# Editing a minibinder against the AP complex sigma subunit

The target is AP complex subunit sigma from Lygus hesperus: MIHFLFIINKHGKIRFTKYYRHKSLTQRRVIEHDVFRNCLAKQHLCMYYDEQLQYRVVYQKFASLFLVIGGDHTIDTFATIGFLHLFVRILSAYFSSVCELDLIYNIHIVHIILDEMLVNG

The starting design is a 91-residue minibinder: SKEKDEKIKRLIREAWAIFLRGQDPKEDAAKVRAELQKKIDELEAAIQKSSSALAQAAKEILGIFKALKDSKVPESIRKAFKEMVDDVLNQ

Predicted starting complex, target first:
Amino acid sequence: MIHFLFIINKHGKIRFTKYYRHKSLTQRRVIEHDVFRNCLAKQHLCMYYDEQLQYRVVYQKFASLFLVIGGDHTIDTFATIGFLHLFVRILSAYFSSVCELDLIYNIHIVHIILDEMLVNG
Amino acid sequence: SKEKDEKIKRLIREAWAIFLRGQDPKEDAAKVRAELQKKIDELEAAIQKSSSALAQAAKEILGIFKALKDSKVPESIRKAFKEMVDDVLNQ
Repeated sequence: MIHFLFIINKHGKIRFTKYYRHKSLTQRRVIEHDVFRNCLAKQHLCMYYDEQLQYRVVYQKFASLFLVIGGDHTIDTFATIGFLHLFVRILSAYFSSVCELDLIYNIHIVHIILDEMLVNG
Repeated sequence: SKEKDEKIKRLIREAWAIFLRGQDPKEDAAKVRAELQKKIDELEAAIQKSSSALAQAAKEILGIFKALKDSKVPESIRKAFKEMVDDVLNQ
């Protein structure tokens, strides 16, 4: 099951977060630090597994951003990659040229688009 | 091979048609979901038997079918998905 979705810039600053499972503030900080460290260190990969946290993380670099989905071991890698690519295409259609500033000034719209894609999910 | 690629394209077209039927509120959701799941399984098997560039591109389309099989989505999302489908079919 998907537990979280992040959008991170190339400097590791998290610009968007959505949690689909309850996580305490401490848990969120640990997850966010882990994702930041691994995605920036391994930019040429598209996924990793964190054995200590028991998360599978799938990510895709798009322009200057990283789109990241994490969840338990039941997550389907192909489905998650396909979802990220569709999400990027929808963002690109809405903003014409997705950039970090579009996210900052329009975070509410990003939430609306995501909720339309994952209503049941 | 060319034959494997054409089978993959045919399965994508069929899955797309079933997916669209499942977006219609008049359709039996459980029946259409079962038909879509069967087609997803066929497409996955066909992709696994091929190493072509088309088969690799089709993995993304398969993933989206899997992600959306249980959902009804707005037209804007269906349009974006159809564009991705057409990109693969036109290779």

The site is mostly helical. Binder helices 3 and 4 lie across target Phe78, Gly82, His85, Leu86 and Ile90, with the charged target residues Asp76, Arg89 and Glu116 nearby. All structures and changes in binding here come from computation, not experiment. Each mutant is made from, and compared with, the best design so far, called the working design. Residues belong to the binder unless marked as the target's.

## Ser71Thr/Phe81Tyr

Loop residue Ser71 has no lasting contact, and Phe81 grazes target Leu86. With threonine and tyrosine there, the predicted effect is strongly negative. The mutant cannot be placed confidently, perhaps because the tyrosine hydroxyl is costly to bury.

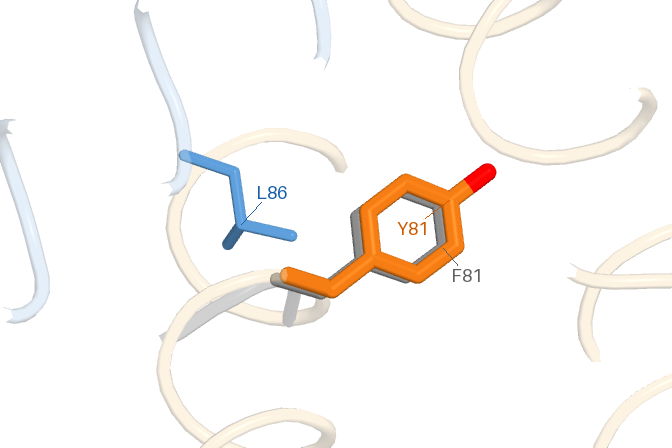
Phe81Tyr beside target Leu86, with the old side chain gray, the new one orange and target residues blue. Dashes in these pictures mark polar contacts in a single prediction; the text goes by what most predictions agree on, which may be fewer bonds.

## Lys59Ala/Glu60Asp/Ala80Arg

Lys59 rests on target Phe78, Glu60 hydrogen-bonds to target His85, and Ala80 meets target Arg89. Changing all three gives a poorer predicted binder with no reliable pose. The shortened side chains may lose their reach, while Arg80 may repel target Arg89.

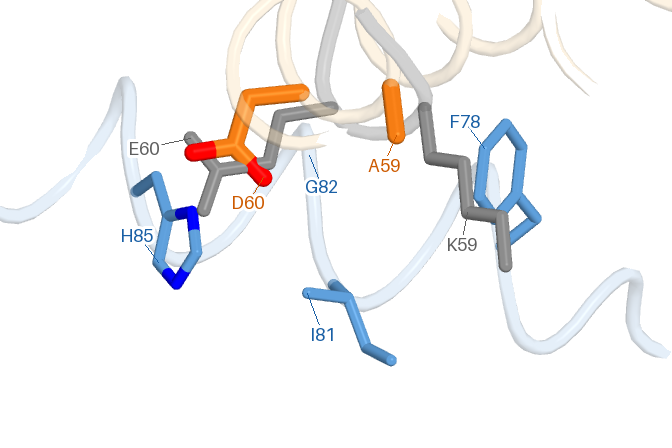
Glu60Asp and Lys59Ala with target Phe78, Ile81, Gly82 and His85.

## Ile64Gln/Ile77Val

Ile64 covers target Gly82 and Leu86, while Ile77 lies against target Ile90 and Glu116. The mutant scores far below the working design, and its placement is uncertain. Both edits plausibly reduce hydrophobic contact.

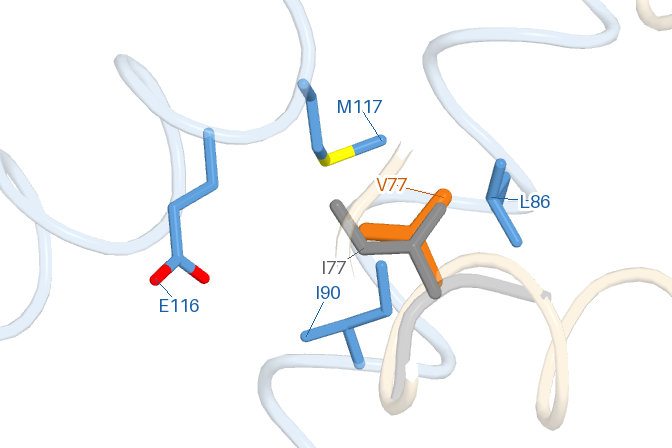
Ile77Val, overlaid on the earlier pose, with target Leu86, Ile90, Glu116 and Met117.

## Glu60Lys/Asp70Ser

Glu60, the partner of target His85, reverses its charge, and Asp70, a loop residue without steady contact, becomes neutral. This is expected to hurt badly. No dependable complex emerges; lysine probably cannot replace the carboxylate's hydrogen bond.

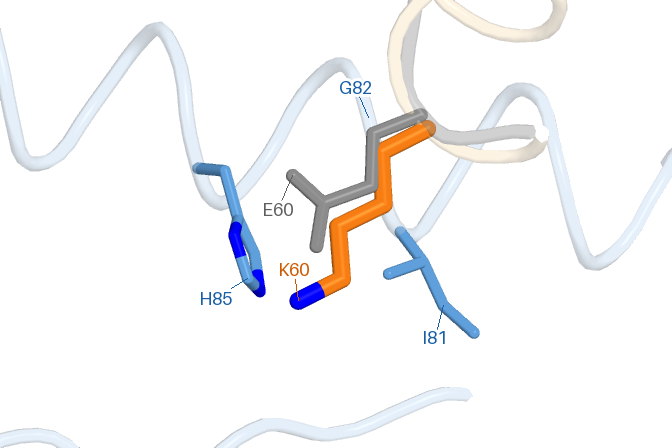
Glu60Lys near target Ile81, Gly82 and His85.

## Glu44Met/Lys59Met

Methionines replace Glu44, which has no steady contact from helix 2, and Lys59, which lies on target Phe78. The predicted effect is strongly positive, and this becomes the working design. Met59 keeps the contact, while Met44 has no lasting one in this model. An uncharged, flexible chain likely suits the aromatic ring, though neither edit can be credited alone.

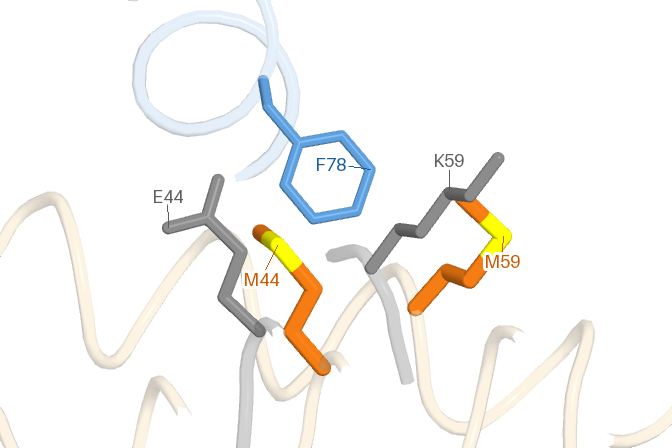
Lys59Met and Glu44Met with target Phe78.

## Leu62Met/Ala67Asp/Met84Gln

Leu62 has no steady partner, Ala67 sits against target Ala79 and Phe83, and Met84 spans target His85, Leu86 and Arg89. The mutant is a much poorer predicted binder, lacking a convincing pose. Burying aspartate and glutamine against nonpolar surface is a likely cost.

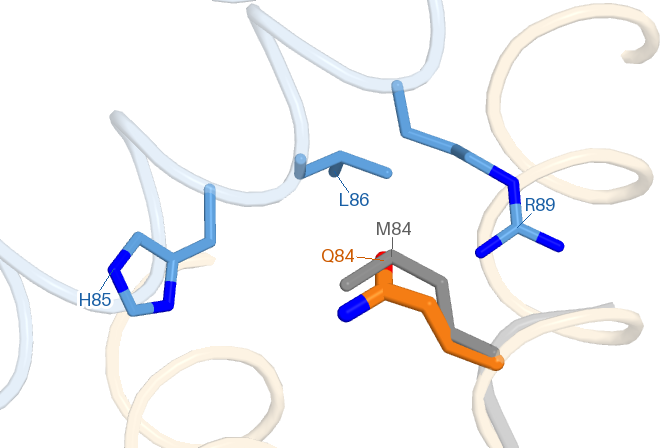
Met84Gln, overlaid on the earlier pose, with target His85, Leu86 and Arg89.

## Ile64Thr/Met84Thr

Ile64 and Met84, both touching target Leu86, become threonines. The pair scores far below the working design. Thr64 retains its packing and hydrogen-bonds to the target Gly82 backbone, while Thr84 keeps only a hydrogen bond to target Arg89. These new bonds apparently cannot repay the lost hydrophobic surface.

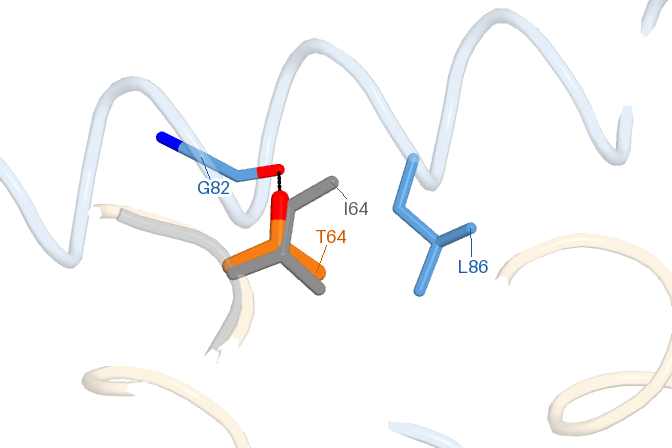
Ile64Thr beside target Gly82 and Leu86.

## Lys66Leu/Pro74Lys/Met84Val

Lys66 forms a salt bridge with target Asp76, loop residue Pro74 touches target Glu116, and Met84 covers target His85, Leu86 and Arg89. Replacing them is expected to hurt greatly. Leu66 loses the bridge and Val84 reaches only target Arg89. Those losses probably dominate, although Lys74 still touches target Glu116 and Ser76 gains a hydrogen bond to it.

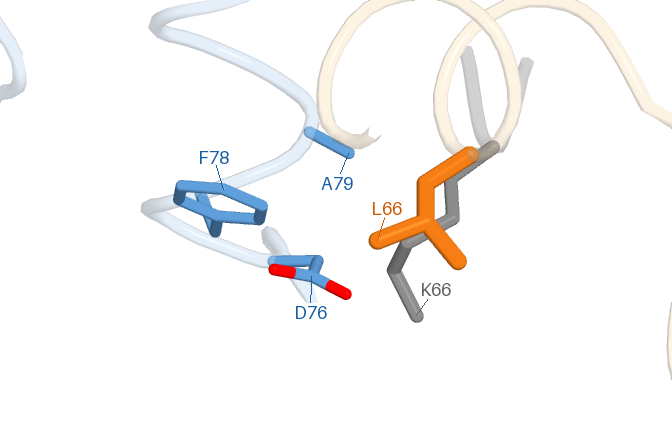
Lys66Leu with target Asp76, Phe78 and Ala79.

## Glu60Arg/Ala67Lys/Glu83Met

Glu60 bonds to target His85, Ala67 adjoins target Ala79 and Phe83, and Glu83 pairs with target Arg89. The predicted effect of replacing them is sharply negative, leaving no trustworthy pose. Lysine may crowd the alanine's space, and both carboxylate interactions are forfeited.

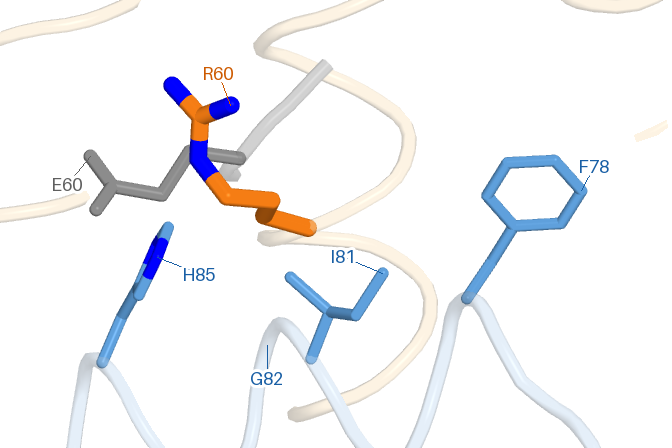
Glu60Arg near target Phe78, Ile81, Gly82 and His85.

## Gly63Val/Ile64His/Leu68Met

Gly63 skims target Phe78, Ala79 and Gly82; Ile64 covers target Gly82 and Leu86; Leu68 brushes that same leucine. This mutant is a far poorer predicted binder, with its position unresolved. Added bulk at 63 and a polar ring at 64 could hold the helices apart.

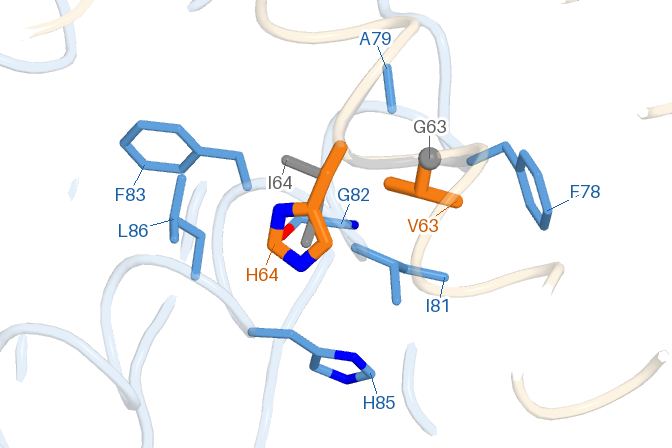
Ile64His and Gly63Val, overlaid on the earlier pose, with target residues including Phe78, Gly82 and Leu86.

## Leu62Glu/Lys66Leu/Asp87Glu

Leu62 lacks steady contact, whereas Lys66 and Asp87 form salt bridges with target Asp76 and Arg89, respectively. The mutant scores far below the working design and cannot be placed reliably. Losing the lysine's bridge may matter, as may a new charge at 62 unsettling the fold.

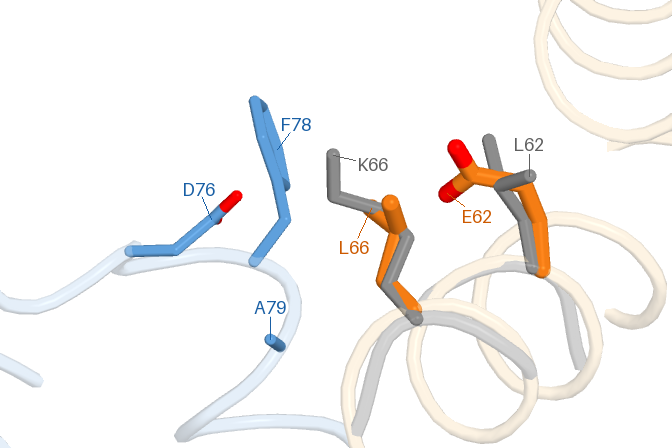
Lys66Leu and Leu62Glu with target Asp76, Phe78 and Ala79.

## Glu60Ala/Glu83Pro

These edits remove the glutamates that engage target His85 and Arg89. The predicted effect is negative. Ala60 only grazes target Gly82 and His85, and Pro83 hardly reaches target Arg89. The polar bonds seem to go uncompensated, and proline may strain helix 4.

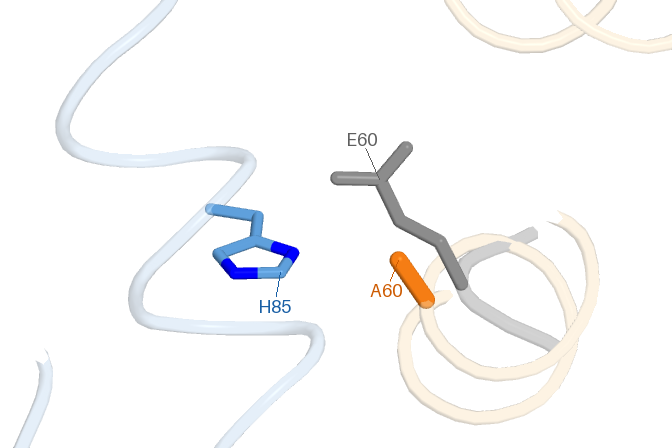
Glu60Ala beside target His85.

## Ile77Leu/Glu83Arg

Ile77 nestles among target Ile90, Glu116 and Met117, and Glu83 pairs with target Arg89. Leucine and arginine here are expected to hurt severely. The pose is uncertain, but altered branching and repulsion between arginines are plausible causes.

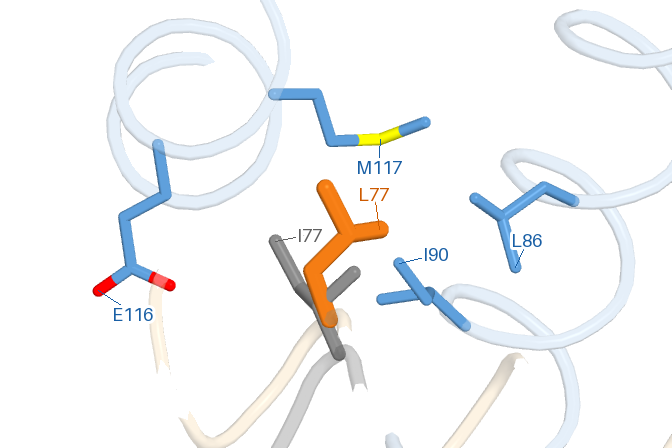
Ile77Leu with target Leu86, Ile90, Glu116 and Met117.

## Glu60Ile/Ile64Val/Ala80Val

Glu60 hydrogen-bonds to target His85, Ile64 covers target Gly82 and Leu86, and Ala80 now only brushes target Leu86, Arg89 and Ile90. The mutant is a better predicted binder and becomes the working design. Ile60 rests on the histidine without a hydrogen bond, Val64 keeps both partners, and Val80 settles against all three neighbours. Fuller nonpolar packing probably outweighs the lost bond, though the edits' shares are unknown.

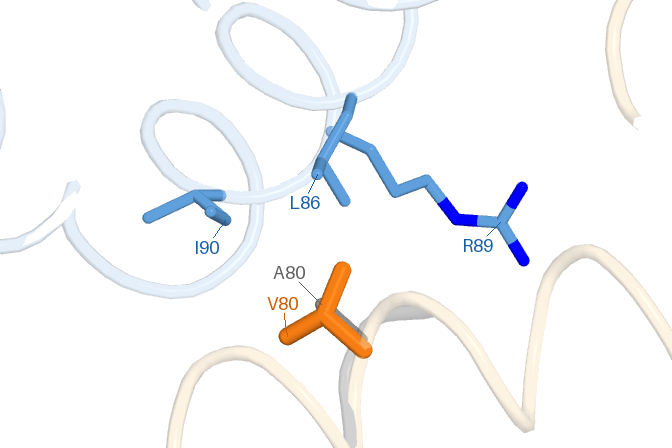
Ala80Val with target Leu86, Arg89 and Ile90.

## Met44Ser/Ala67Pro/Val80Thr

In this working design Met44 reaches target Phe78, Ala67 meets target Ala79, and Val80 contacts target Leu86, Arg89 and Ile90. The mutant scores far below it. Ser44 loses the ring, Pro67 keeps only a faint contact, and Thr80 retains valine's partners. Lost packing, a distorted helix 3 or a buried hydroxyl could each contribute.

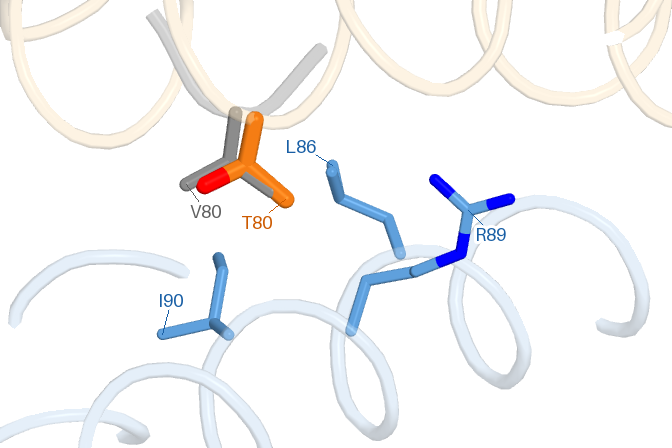
Val80Thr with target Leu86, Arg89 and Ile90.

## Val80Trp/Met84Tyr

Aromatic residues replace Val80 and Met84, which share target Leu86 and Arg89. The predicted effect is heavily negative, and no credible pose results. The rings are probably too large for this stretch of the interface.

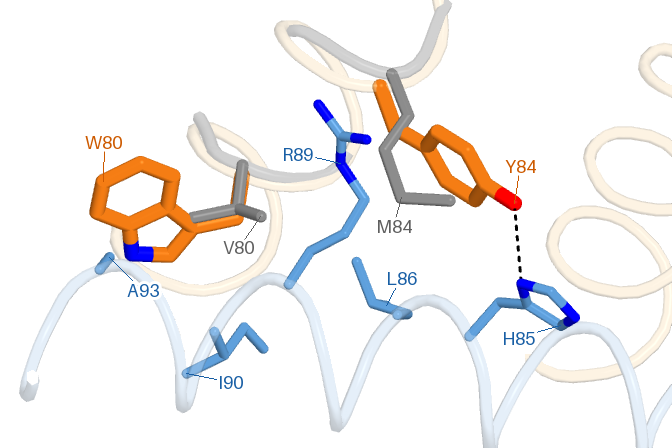
Val80Trp and Met84Tyr with target His85, Leu86, Arg89, Ile90 and Ala93.

## Met44Arg/Val64Tyr

Met44 lies on target Phe78, and Val64 on target Gly82 and Leu86. Substituting arginine and tyrosine yields a much poorer predicted binder with no clear placement. Tyrosine may overfill the space above the glycine, while arginine brings charge to a nonpolar patch.

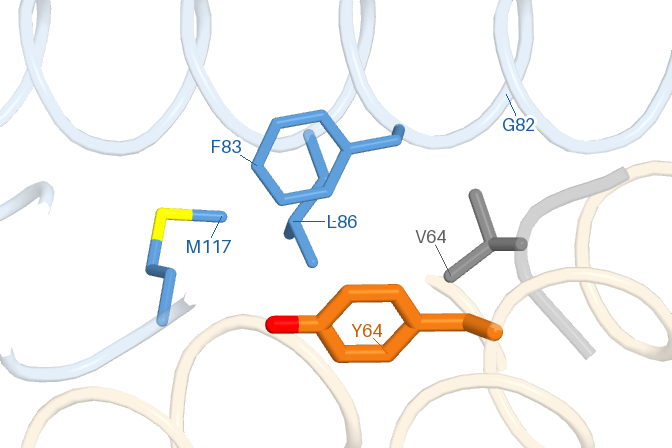
Val64Tyr with target Gly82, Phe83, Leu86 and Met117.

## Glu44Met/Lys59Met/Glu60Ile/Ile64Val/Ala80Val

The best design overall carries these five edits, scores far above the start, and has a confidently predicted interface.

Its sequence is: SKEKDEKIKRLIREAWAIFLRGQDPKEDAAKVRAELQKKIDELMAAIQKSSSALAQAAMIILGVFKALKDSKVPESIRKVFKEMVDDVLNQ

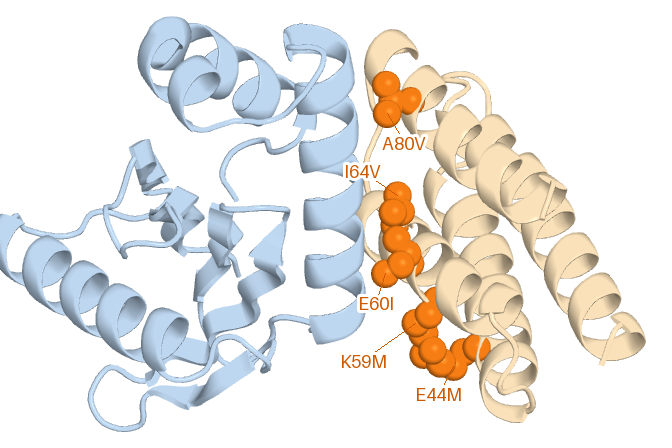
The final complex, with the target pale blue, the binder pale orange and side chains changed from the start as orange spheres.

## What this target wants

The predictions favor closely fitted nonpolar side chains: methionines at 44 and 59 on target Phe78, isoleucine at 60 on target His85, a branched aliphatic residue at 64 over target Gly82 and Leu86, and alanine at 67 against target Ala79. On helix 4, they favor Ile77 among target Ile90, Glu116 and Met117, with Val80 and Met84 around target Leu86 and Arg89. Salt bridges from Lys66 to target Asp76 and from Asp87 to target Arg89 complete the interface.

Because every mutant combines edits, these preferences are inferences. The predictions disfavor polar or aromatic residues at 64, charge or proline at 67, positive charge at 60, very large residues at 80, and each replacement tried for Ile77 or Met84. They also argue against giving up hydrophobic packing merely to gain a hydrogen bond.